# Designing an antibody Fv against a Microbacteriaceae heavy metal transporter

Target, the heavy metal transporter: MASTCACCAPSQSAAVPPVSTKSDSATTAEFGVTGMTCSHCVGAVTEEIGGIEGVSDVRVELVVGGTSTVTVVSDRPISQGVVAAAVDEAGYVLAPTS

Starting Fv, numbered sequentially along each chain: VH: EVQLVESGGGLVQPGGSLRLSCAASGFTSDDYIMHWVRQAPGKGLEWVAYIDLYYDLISYADSVKGRFTISADTSKNTAYLQMNSLRAEDTAVYYCAREEKGEGYFYGSVYWGQGTLVTVSS VL: DIQMTQSPSSLSASVGDRVTITCRASQSINRFLAWYQQKPGKAPKLLIYSASSLQSGVPSRFSGSRSGTDFTLTISSLQPEDFATYYCQQLESLPFTFGQGTKVEIK

Predicted complex (target, then binder):
Amino acid sequence: MASTCACCAPSQSAAVPPVSTKSDSATTAEFGVTGMTCSHCVGAVTEEIGGIEGVSDVRVELVVGGTSTVTVVSDRPISQGVVAAAVDEAGYVLAPTS
Amino acid sequence: EVQLVESGGGLVQPGGSLRLSCAASGFTSDDYIMHWVRQAPGKGLEWVAYIDLYYDLISYADSVKGRFTISADTSKNTAYLQMNSLRAEDTAVYYCAREEKGEGYFYGSVYWGQGTLVTVSS
Amino acid sequence: DIQMTQSPSSLSASVGDRVTITCRASQSINRFLAWYQQKPGKAPKLLIYSASSLQSGVPSRFSGSRSGTDFTLTISSLQPEDFATYYCQQLESLPFTFGQGTKVEIK
């Protein structure tokens, strides 16, 4: 909620990580989100999901009147429950996985 | 200095057409939202249409759907409102208003033109 | 369409007064509420975005707050330049409706 800085959280400032993030940084998950009607909604969802620990990028394909696709790039698996809580905090609904 | 300037307003008979222009200068981003908002004499603000250049979305108020068309030419930094089949109730000052992306989202129209008057009268 | 019910429709106040204007949304709009100021013959000016965030260059006497679907614009100490009409606009869902406006007049 208030911790928006997961993507901005300081890693050690001068240090390049000695081990590059492995398969978890290539972890890309798609989530359906209903109720988004315009770019303002996308911004809120992007902010809340981007605040989740381990998330490095959030991309949204907006579908007004339907289920929008939110792509989450992270260094670790992010549980559907955590994503659902972030989406709910933004005021929208995570669609059931099919 | 950033600036929005509307033009193209005037007196037109019912059933006529006008094309409004909103010329932008001093902006550095092509990712924006442009709205048209109108205000009838002595009345409040009414949202008319928008174009979202970040997500490629266009939408209109029900009162103007099928008659008005919003567009933008980013190479000229200009948005347009083509108004066809004009009616007396379309009489208003028309403002263009621009949202820019800030801190991850668009959050309201920071920049406004000074408006152009459209009068629809027989 | 989301209706934005703004109150009062007008008020009279003196320089130095604390002024409160409210907007009530007919359904949830999250925090997607902007407040604008408009002086006669001029375009609107953004004061508050996201319900409570102060726009750059706007004096700190302006503040916004949210309680559910009720939104409040407060001017802590009214100045001569603050006599204007104030509008809220919801930006959550299309069409992006405005409140009817509140005219703040000199007493």
């Amino acid at each position: 909620m208030a911790s928006t800085c997961a993507c901005c959280a300081p890693s050690q400032s001068a240090a390049v990580p000695p081990v590059s993030t492995k398969s978890d940084s290539a972890t890309t998950a798609e989530f359906g989100v209903t109720g988004m009607t315009c770019s303002h909604c996308v911004g809120a969802v992007t902010e809340e999901i981007g605040g989740i620990e381990g998330v490095s990028d959030v991309r949204v394909e907006l579908v007004v009147g339907g289920t929008s696709t939110v792509t989450v790039v992270s260094d670790r698996p992010i549980s559907q429950g955590v994503v659902a809580a972030a989406v709910d905090e933004a005021g929208y609904v995570l669609a059931p996985t099919s | 200095e950033v600036q929005l300037v509307e033009s193209g307003g005037g007196l037109v008979q019912p059933g006529g057409s006008l094309r409004l222009s909103c010329a932008a200068s001093g902006f550095t981003s092509d990712d924006y939202i442009m709205h048209w908002v109108r205000q009838a004499p002595g009345k409040g603000l009414e949202w008319v249409a928008y174009i979202d250049l970040y997500y490629d979305l266009i939408s209109y108020a029900d009162s103007v759907k099928g008659r008005f068309t919003i567009s933008a030419d980013t190479s000229k930094n200009t948005a347009y409102l083509q108004m066809n089949s004009l009616r007396a109730e379309d009489t208003a000052v028309y403002y263009c208003a621009r949202e820019e992306k800030g801190e991850g989202y668009f959050y309201g129209s920071v920049y406004w033109g000074q408006g152009t008057l459209v009068t629809v009268s027989s | 369409d989301i209706q934005m019910t703004q109150s009062p429709s007008s008020l009279s106040a003196s320089v130095g007064d604390r002024v409160t204007i409210t907007c009530r949304a007919s359904q949830s709009i999250n925090r997607f509420l902007a407040w604008y100021q408009q002086k006669p013959g001029k375009a609107p000016k953004l004061l508050i975005y996201s319900a409570s965030s102060l726009q750059s260059g706007v004096p700190s006497r302006f503040s916004g707050s949210r309680s559910g679907t009720d939104f409040t614009l407060t001017i802590s100490s009214l100045q001569p330049e603050d006599f204007a009409t104030y509008y809220c606009q919801q930006l959550e869902s299309l069409p992006f409706t405005f409140g009817q406006g509140t005219k703040v007049e000199i007493k």

All structures here are models, so every effect on binding is a prediction and none is a measurement.

## The VL loops

Step 1. With VL S93->I introduced, the predicted affinity of the binder for the target holds steady. S93, in CDR-L3, rests against T37 in a target loop, whereas the bulkier isoleucine finds no lasting partner. That small contact appears to count for little by itself. The starting design remains the baseline, meaning the best design so far.

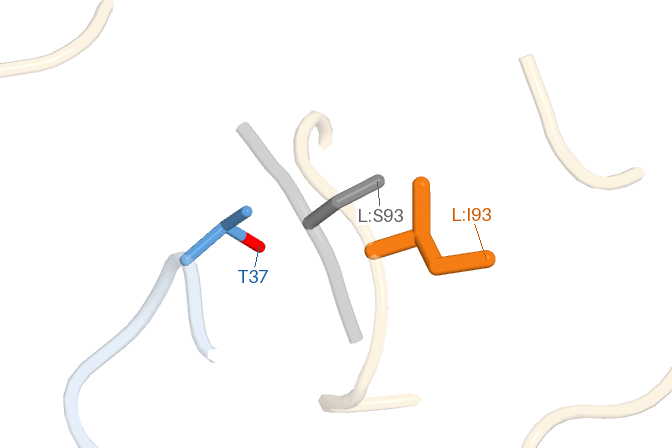
VL S93->I beside target T37, with the old side chain in gray, the new one in orange and target residues in blue. In every panel, a dashed line is a polar contact in that particular model; the text follows the consensus of the predictions, so the two can differ.

Step 2. For this binder, VL F32->L is predicted to help binding. In CDR-L1, the phenylalanine lies against target H40 and A44, while the leucine touches H40 and C41 on the same helix. The pose shifts as well: VH Y55 gains a hydrogen bond to the backbone of target V60, and VL N30 now meets target G91 and hydrogen bonds to target Y92. A smaller hydrophobic side chain may let the whole Fv settle more favorably. L32 enters the baseline.

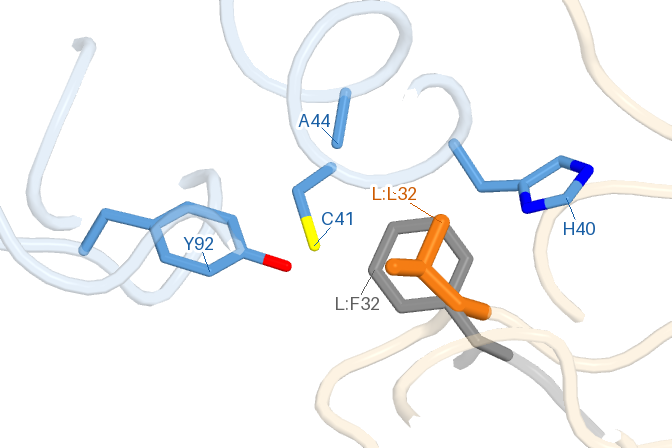
VL F32->L with target H40, C41, A44 and Y92.

Step 3. Against the target, the VL L94->P variant performs better than the baseline in the model. Neither residue holds a steady contact with the target, so contacts do not explain the gain. Proline restricts the backbone and might steady CDR-L3, though that is conjecture. P94 is carried forward.

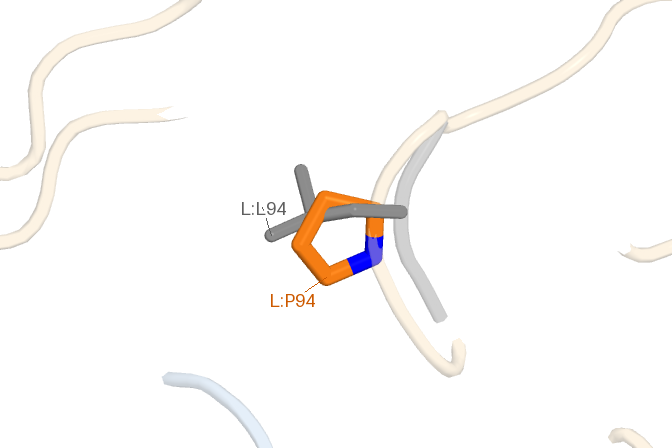
VL L94->P, with no target residue near enough to be drawn.

Step 4. Computed affinity following VL F96->S turns out lower. The ring of F96, in CDR-L3, covers target C38 and H40, and serine keeps neither contact. A short polar side chain probably leaves this patch at the start of the helix uncovered. The baseline retains F96.

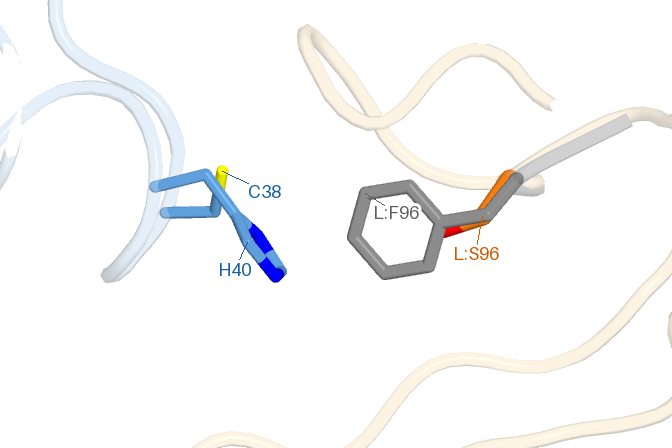
VL F96->S with target C38 and H40.

## The VH loops and neighboring positions

Step 5. Note on VH Y55->K: predicted binding goes down sharply. Y55, in CDR-H2, lies across target S39, V42 and L62 and hydrogen bonds to the backbone of target V60. With lysine, the model cannot place the binder reliably, so there are no new contacts to interpret. A flexible, charged side chain is plausibly a poor substitute for a broad ring on this largely nonpolar surface. Y55 stays.

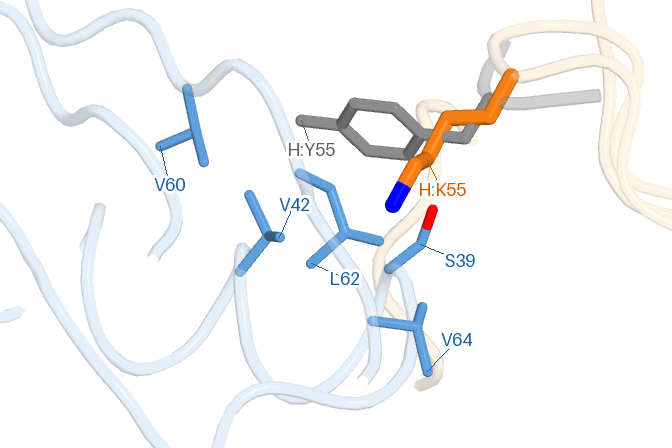
VH Y55->K, with the variant laid onto the earlier design's pose, near target S39, V42, V60, L62 and V64.

Step 6. The variant carrying VH S109->M and VL I29->V is expected to bind the target more tightly than the baseline. These positions sit in CDR-H3 and CDR-L1, respectively, and neither engages the target consistently before or after. The contacts offer no explanation, and the two replacements cannot be credited separately. Both join the baseline.

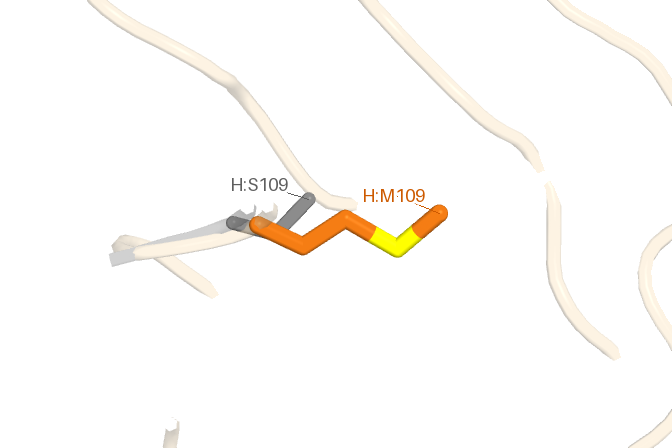
VH S109->M, with no target residue within drawing range.

Step 7. With VH E99->D and VH E103->P introduced in CDR-H3, predicted affinity falls steeply. D99 hydrogen bonds to and presses against target H40, just as E99 does, and position 103 has no stable target contact in either form. However, the pose moves. VH F106 picks up target C41, while VL R31 loses its hydrogen bond to the backbone of target A44 and VL S93 leaves target T37. A shorter acid or a stiffer backbone could each reshape the loop, and this step cannot distinguish them. The pair is dropped.

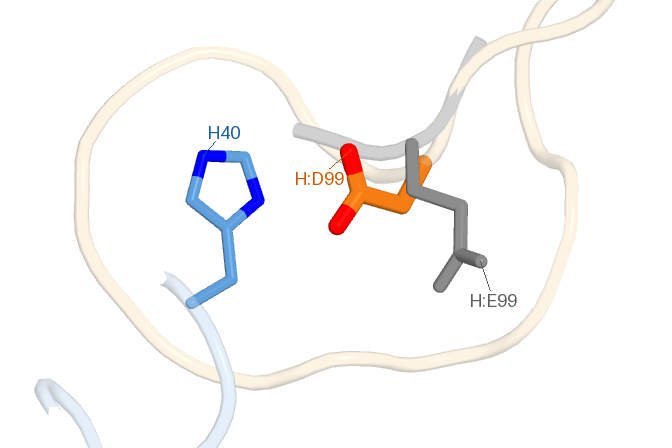
VH E99->D at target H40, with the old binder laid onto the new pose.

## Positions facing target T37 and S39

Step 8. For this binder, VL E92->T hinders binding in the model. E92, in CDR-L3, hydrogen bonds through its backbone to target T37, and it both hydrogen bonds to and lies against target Y92. Threonine preserves only the backbone bond, presumably because it is too short to reach the tyrosine. The contacts of VL L32 with target C41 and VL S93 with target T37 also disappear. The baseline keeps E92.

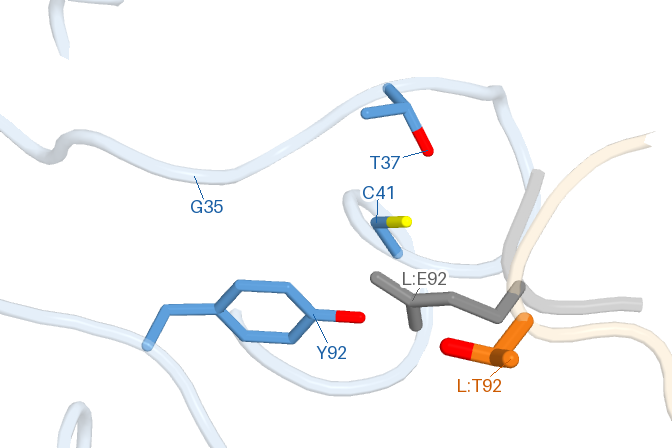
VL E92->T with target G35, T37, C41 and Y92.

Step 9. Against the target, the VH D52->L variant is predicted to perform far worse than the baseline. D52, in CDR-H2, hydrogen bonds to target S39, and the leucine variant yields no dependable pose. Leucine resembles aspartate in shape but cannot accept a hydrogen bond from a serine hydroxyl, which suggests that polarity matters here. D52 is retained.

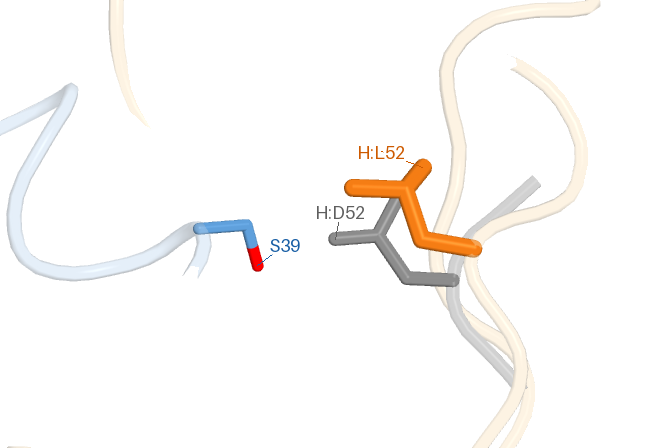
VH D52->L beside target S39.

Step 10. Modeled affinity following VH D52->H and VH Y55->L turns out much lower. Histidine still hydrogen bonds to target S39. L55 only grazes that serine and gives up the tyrosine's contacts with target V42, V60 and L62. Together with step 5, this suggests that position 55 needs the reach and hydroxyl of tyrosine, although the bulkier, less acidic H52 may share the blame. Neither replacement is kept.

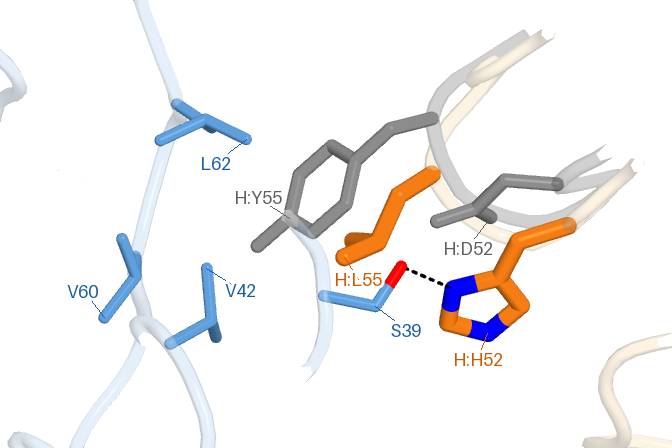
VH Y55->L and VH D52->H with target S39, V42, V60 and L62.

## Along the target helix

Step 11. Note on VL F96->L: computed binding goes down. Leucine just brushes target H40 and misses C38, both of which phenylalanine covers. VL R31 also loses its bond to the backbone of target A44, and VL S93 slips off target T37. Since polar serine and nonpolar leucine both fall short, the size and flat face of the ring probably matter beyond simple hydrophobicity. F96 remains.

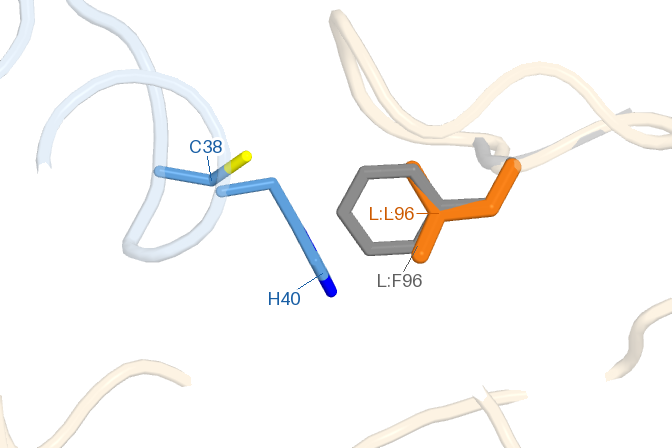
VL F96->L with target C38 and H40.

Step 12. The variant with VL R31->Y and VL F96->M is predicted to bind the target far less tightly than the baseline. R31, in CDR-L1, forms salt bridges with target E47 and E48, lies against target A44 and E48, and hydrogen bonds to the A44 backbone. Neutral tyrosine gives all this up for a glancing touch on target E89. M96 scarcely reaches target H40, and VL E92 no longer rests against target Y92. Losing a positive charge beside two glutamates is probably costly, but the ring at 96 goes at the same time, so the effects cannot be separated. The baseline is unchanged.

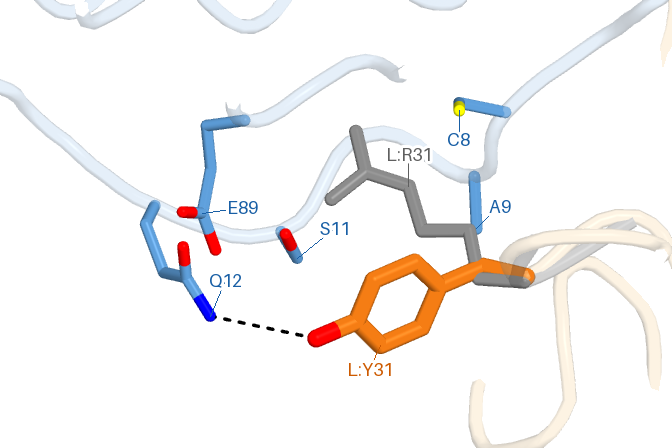
VL R31->Y near target C8, A9, S11, Q12 and E89, with the old binder laid onto the new pose.

Step 13. With VH E99->D and VH F106->E introduced, predicted affinity rises. D99 keeps the hydrogen bond to target H40 but no longer packs against it. Where F106 touches target S39, E106 lies farther along the helix, against target A44 and E47. Its CDR-H3 neighbors gain contacts too: the Y105 backbone hydrogen bonds to target E47, and Y107 settles on target S39 and H40.

There are apparent costs. VH E106 brings a negative charge close to target E47, VL R31 loses its salt bridge to that residue, and VH L57 leaves target V64. The new arrangement of CDR-H3 seems to outweigh them. E99->D also appears in step 7, with the opposite outcome, so its effect cannot be read apart from its companion. Both replacements enter the baseline.

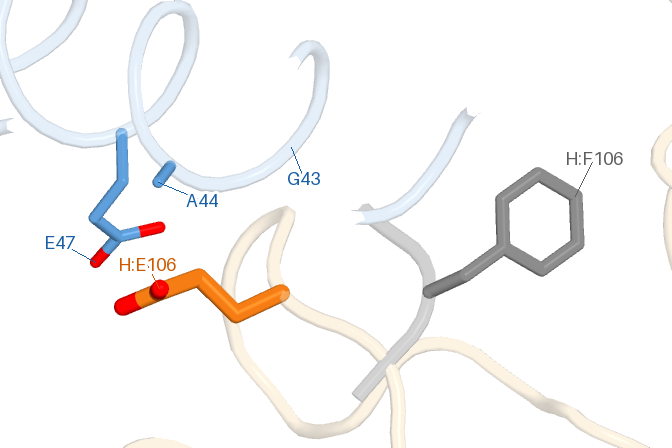
VH F106->E with target G43, A44 and E47, with the old binder laid onto the new pose.

Step 14. For this binder, combining VH D52->G with VL L91->A is expected to hinder binding severely. In CDR-L3, A91 preserves both the backbone hydrogen bond and the packing that L91 makes with target H40. Glycine at 52 abandons target S39, and VH E103 takes over that serine as the pose shifts. VH L57 regains target V64, but VH D99 loses its bond to target H40, and VH Y105 loses its contact with target T46 and its bond to E47. Removal of D52 is a plausible cause given step 9, though the smaller side chain at 91 may contribute. The pair is discarded.

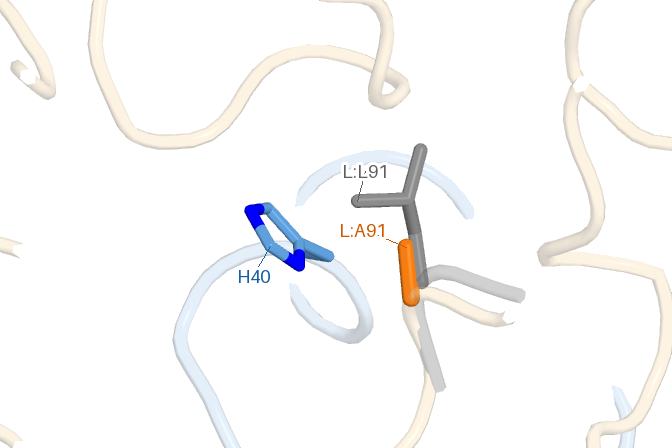
VL L91->A beside target H40.

Step 15. Against the target, the VL L32->F variant performs far worse than the baseline in the prediction. The restored phenylalanine touches target H40 and C41, as leucine does, and adds A44. The pose shifts, and VL N30 gains a hydrogen bond to the backbone of target A90. Meanwhile VH E106 loses target A44 and E47, and VH Y105 loses its backbone bond to E47. As in step 2, the larger ring seems to impose a less favorable seating, so extra local contact can come at the expense of the wider interface. L32 stays.

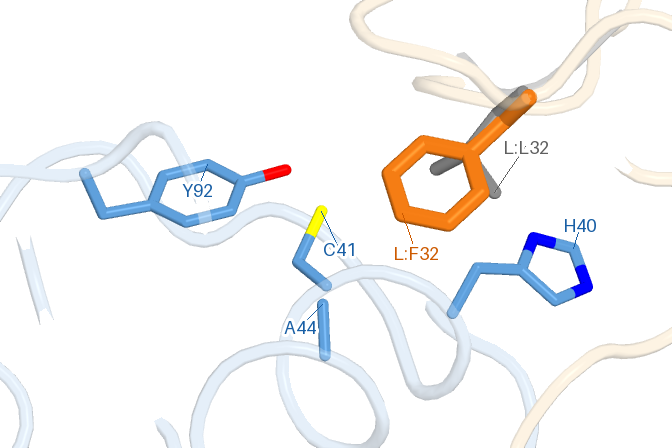
VL L32->F with target H40, C41, A44 and Y92, with the old binder laid onto the new pose.

## What the target asks of a binder

The best design is the one from step 13. It carries VH E99->D, F106->E and S109->M, together with VL I29->V, F32->L and L94->P. Its interface is modeled with confidence, and it is predicted to bind far better than the starting Fv.

Final sequence: VH: EVQLVESGGGLVQPGGSLRLSCAASGFTSDDYIMHWVRQAPGKGLEWVAYIDLYYDLISYADSVKGRFTISADTSKNTAYLQMNSLRAEDTAVYYCARDEKGEGYEYGMVYWGQGTLVTVSS VL: DIQMTQSPSSLSASVGDRVTITCRASQSVNRLLAWYQQKPGKAPKLLIYSASSLQSGVPSRFSGSRSGTDFTLTISSLQPEDFATYYCQQLESPPFTFGQGTKVEIK

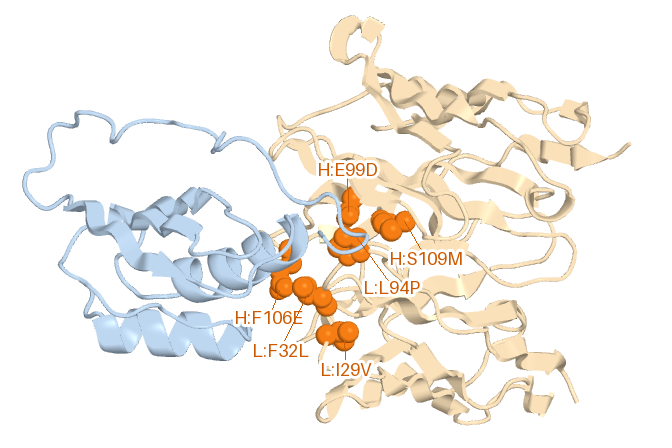
The whole final complex, with the target in pale blue, the binder in pale orange and the side chains that differ from the start as orange spheres.

The predictions favor a binder centered on target S39 and H40. On the S39 side, they favor a small hydrogen-bonding acid at VH 52 and a tyrosine at VH 55 that reaches target V42, V60 and L62. Around H40, they favor an aromatic ring at VL 96 and the more compact leucine at VL 32, with VH D99 and the backbone of VL L91 supplying hydrogen bonds. A long polar side chain at VL 92 suits target Y92.

Farther along the helix, the preferred models place VL R31 against target E48 and run VH Y105, E106 and Y107 from target E47 back to S39, though none of these is tested alone. Positions without direct contact also deserve attention, as VL P94 shows.

The predictions argue against leucine at VH 52, lysine at VH 55, threonine at VL 92, phenylalanine at VL 32, and giving up the ring at VL 96. Throughout, they favor side chains that let both chains sit well on the helix together.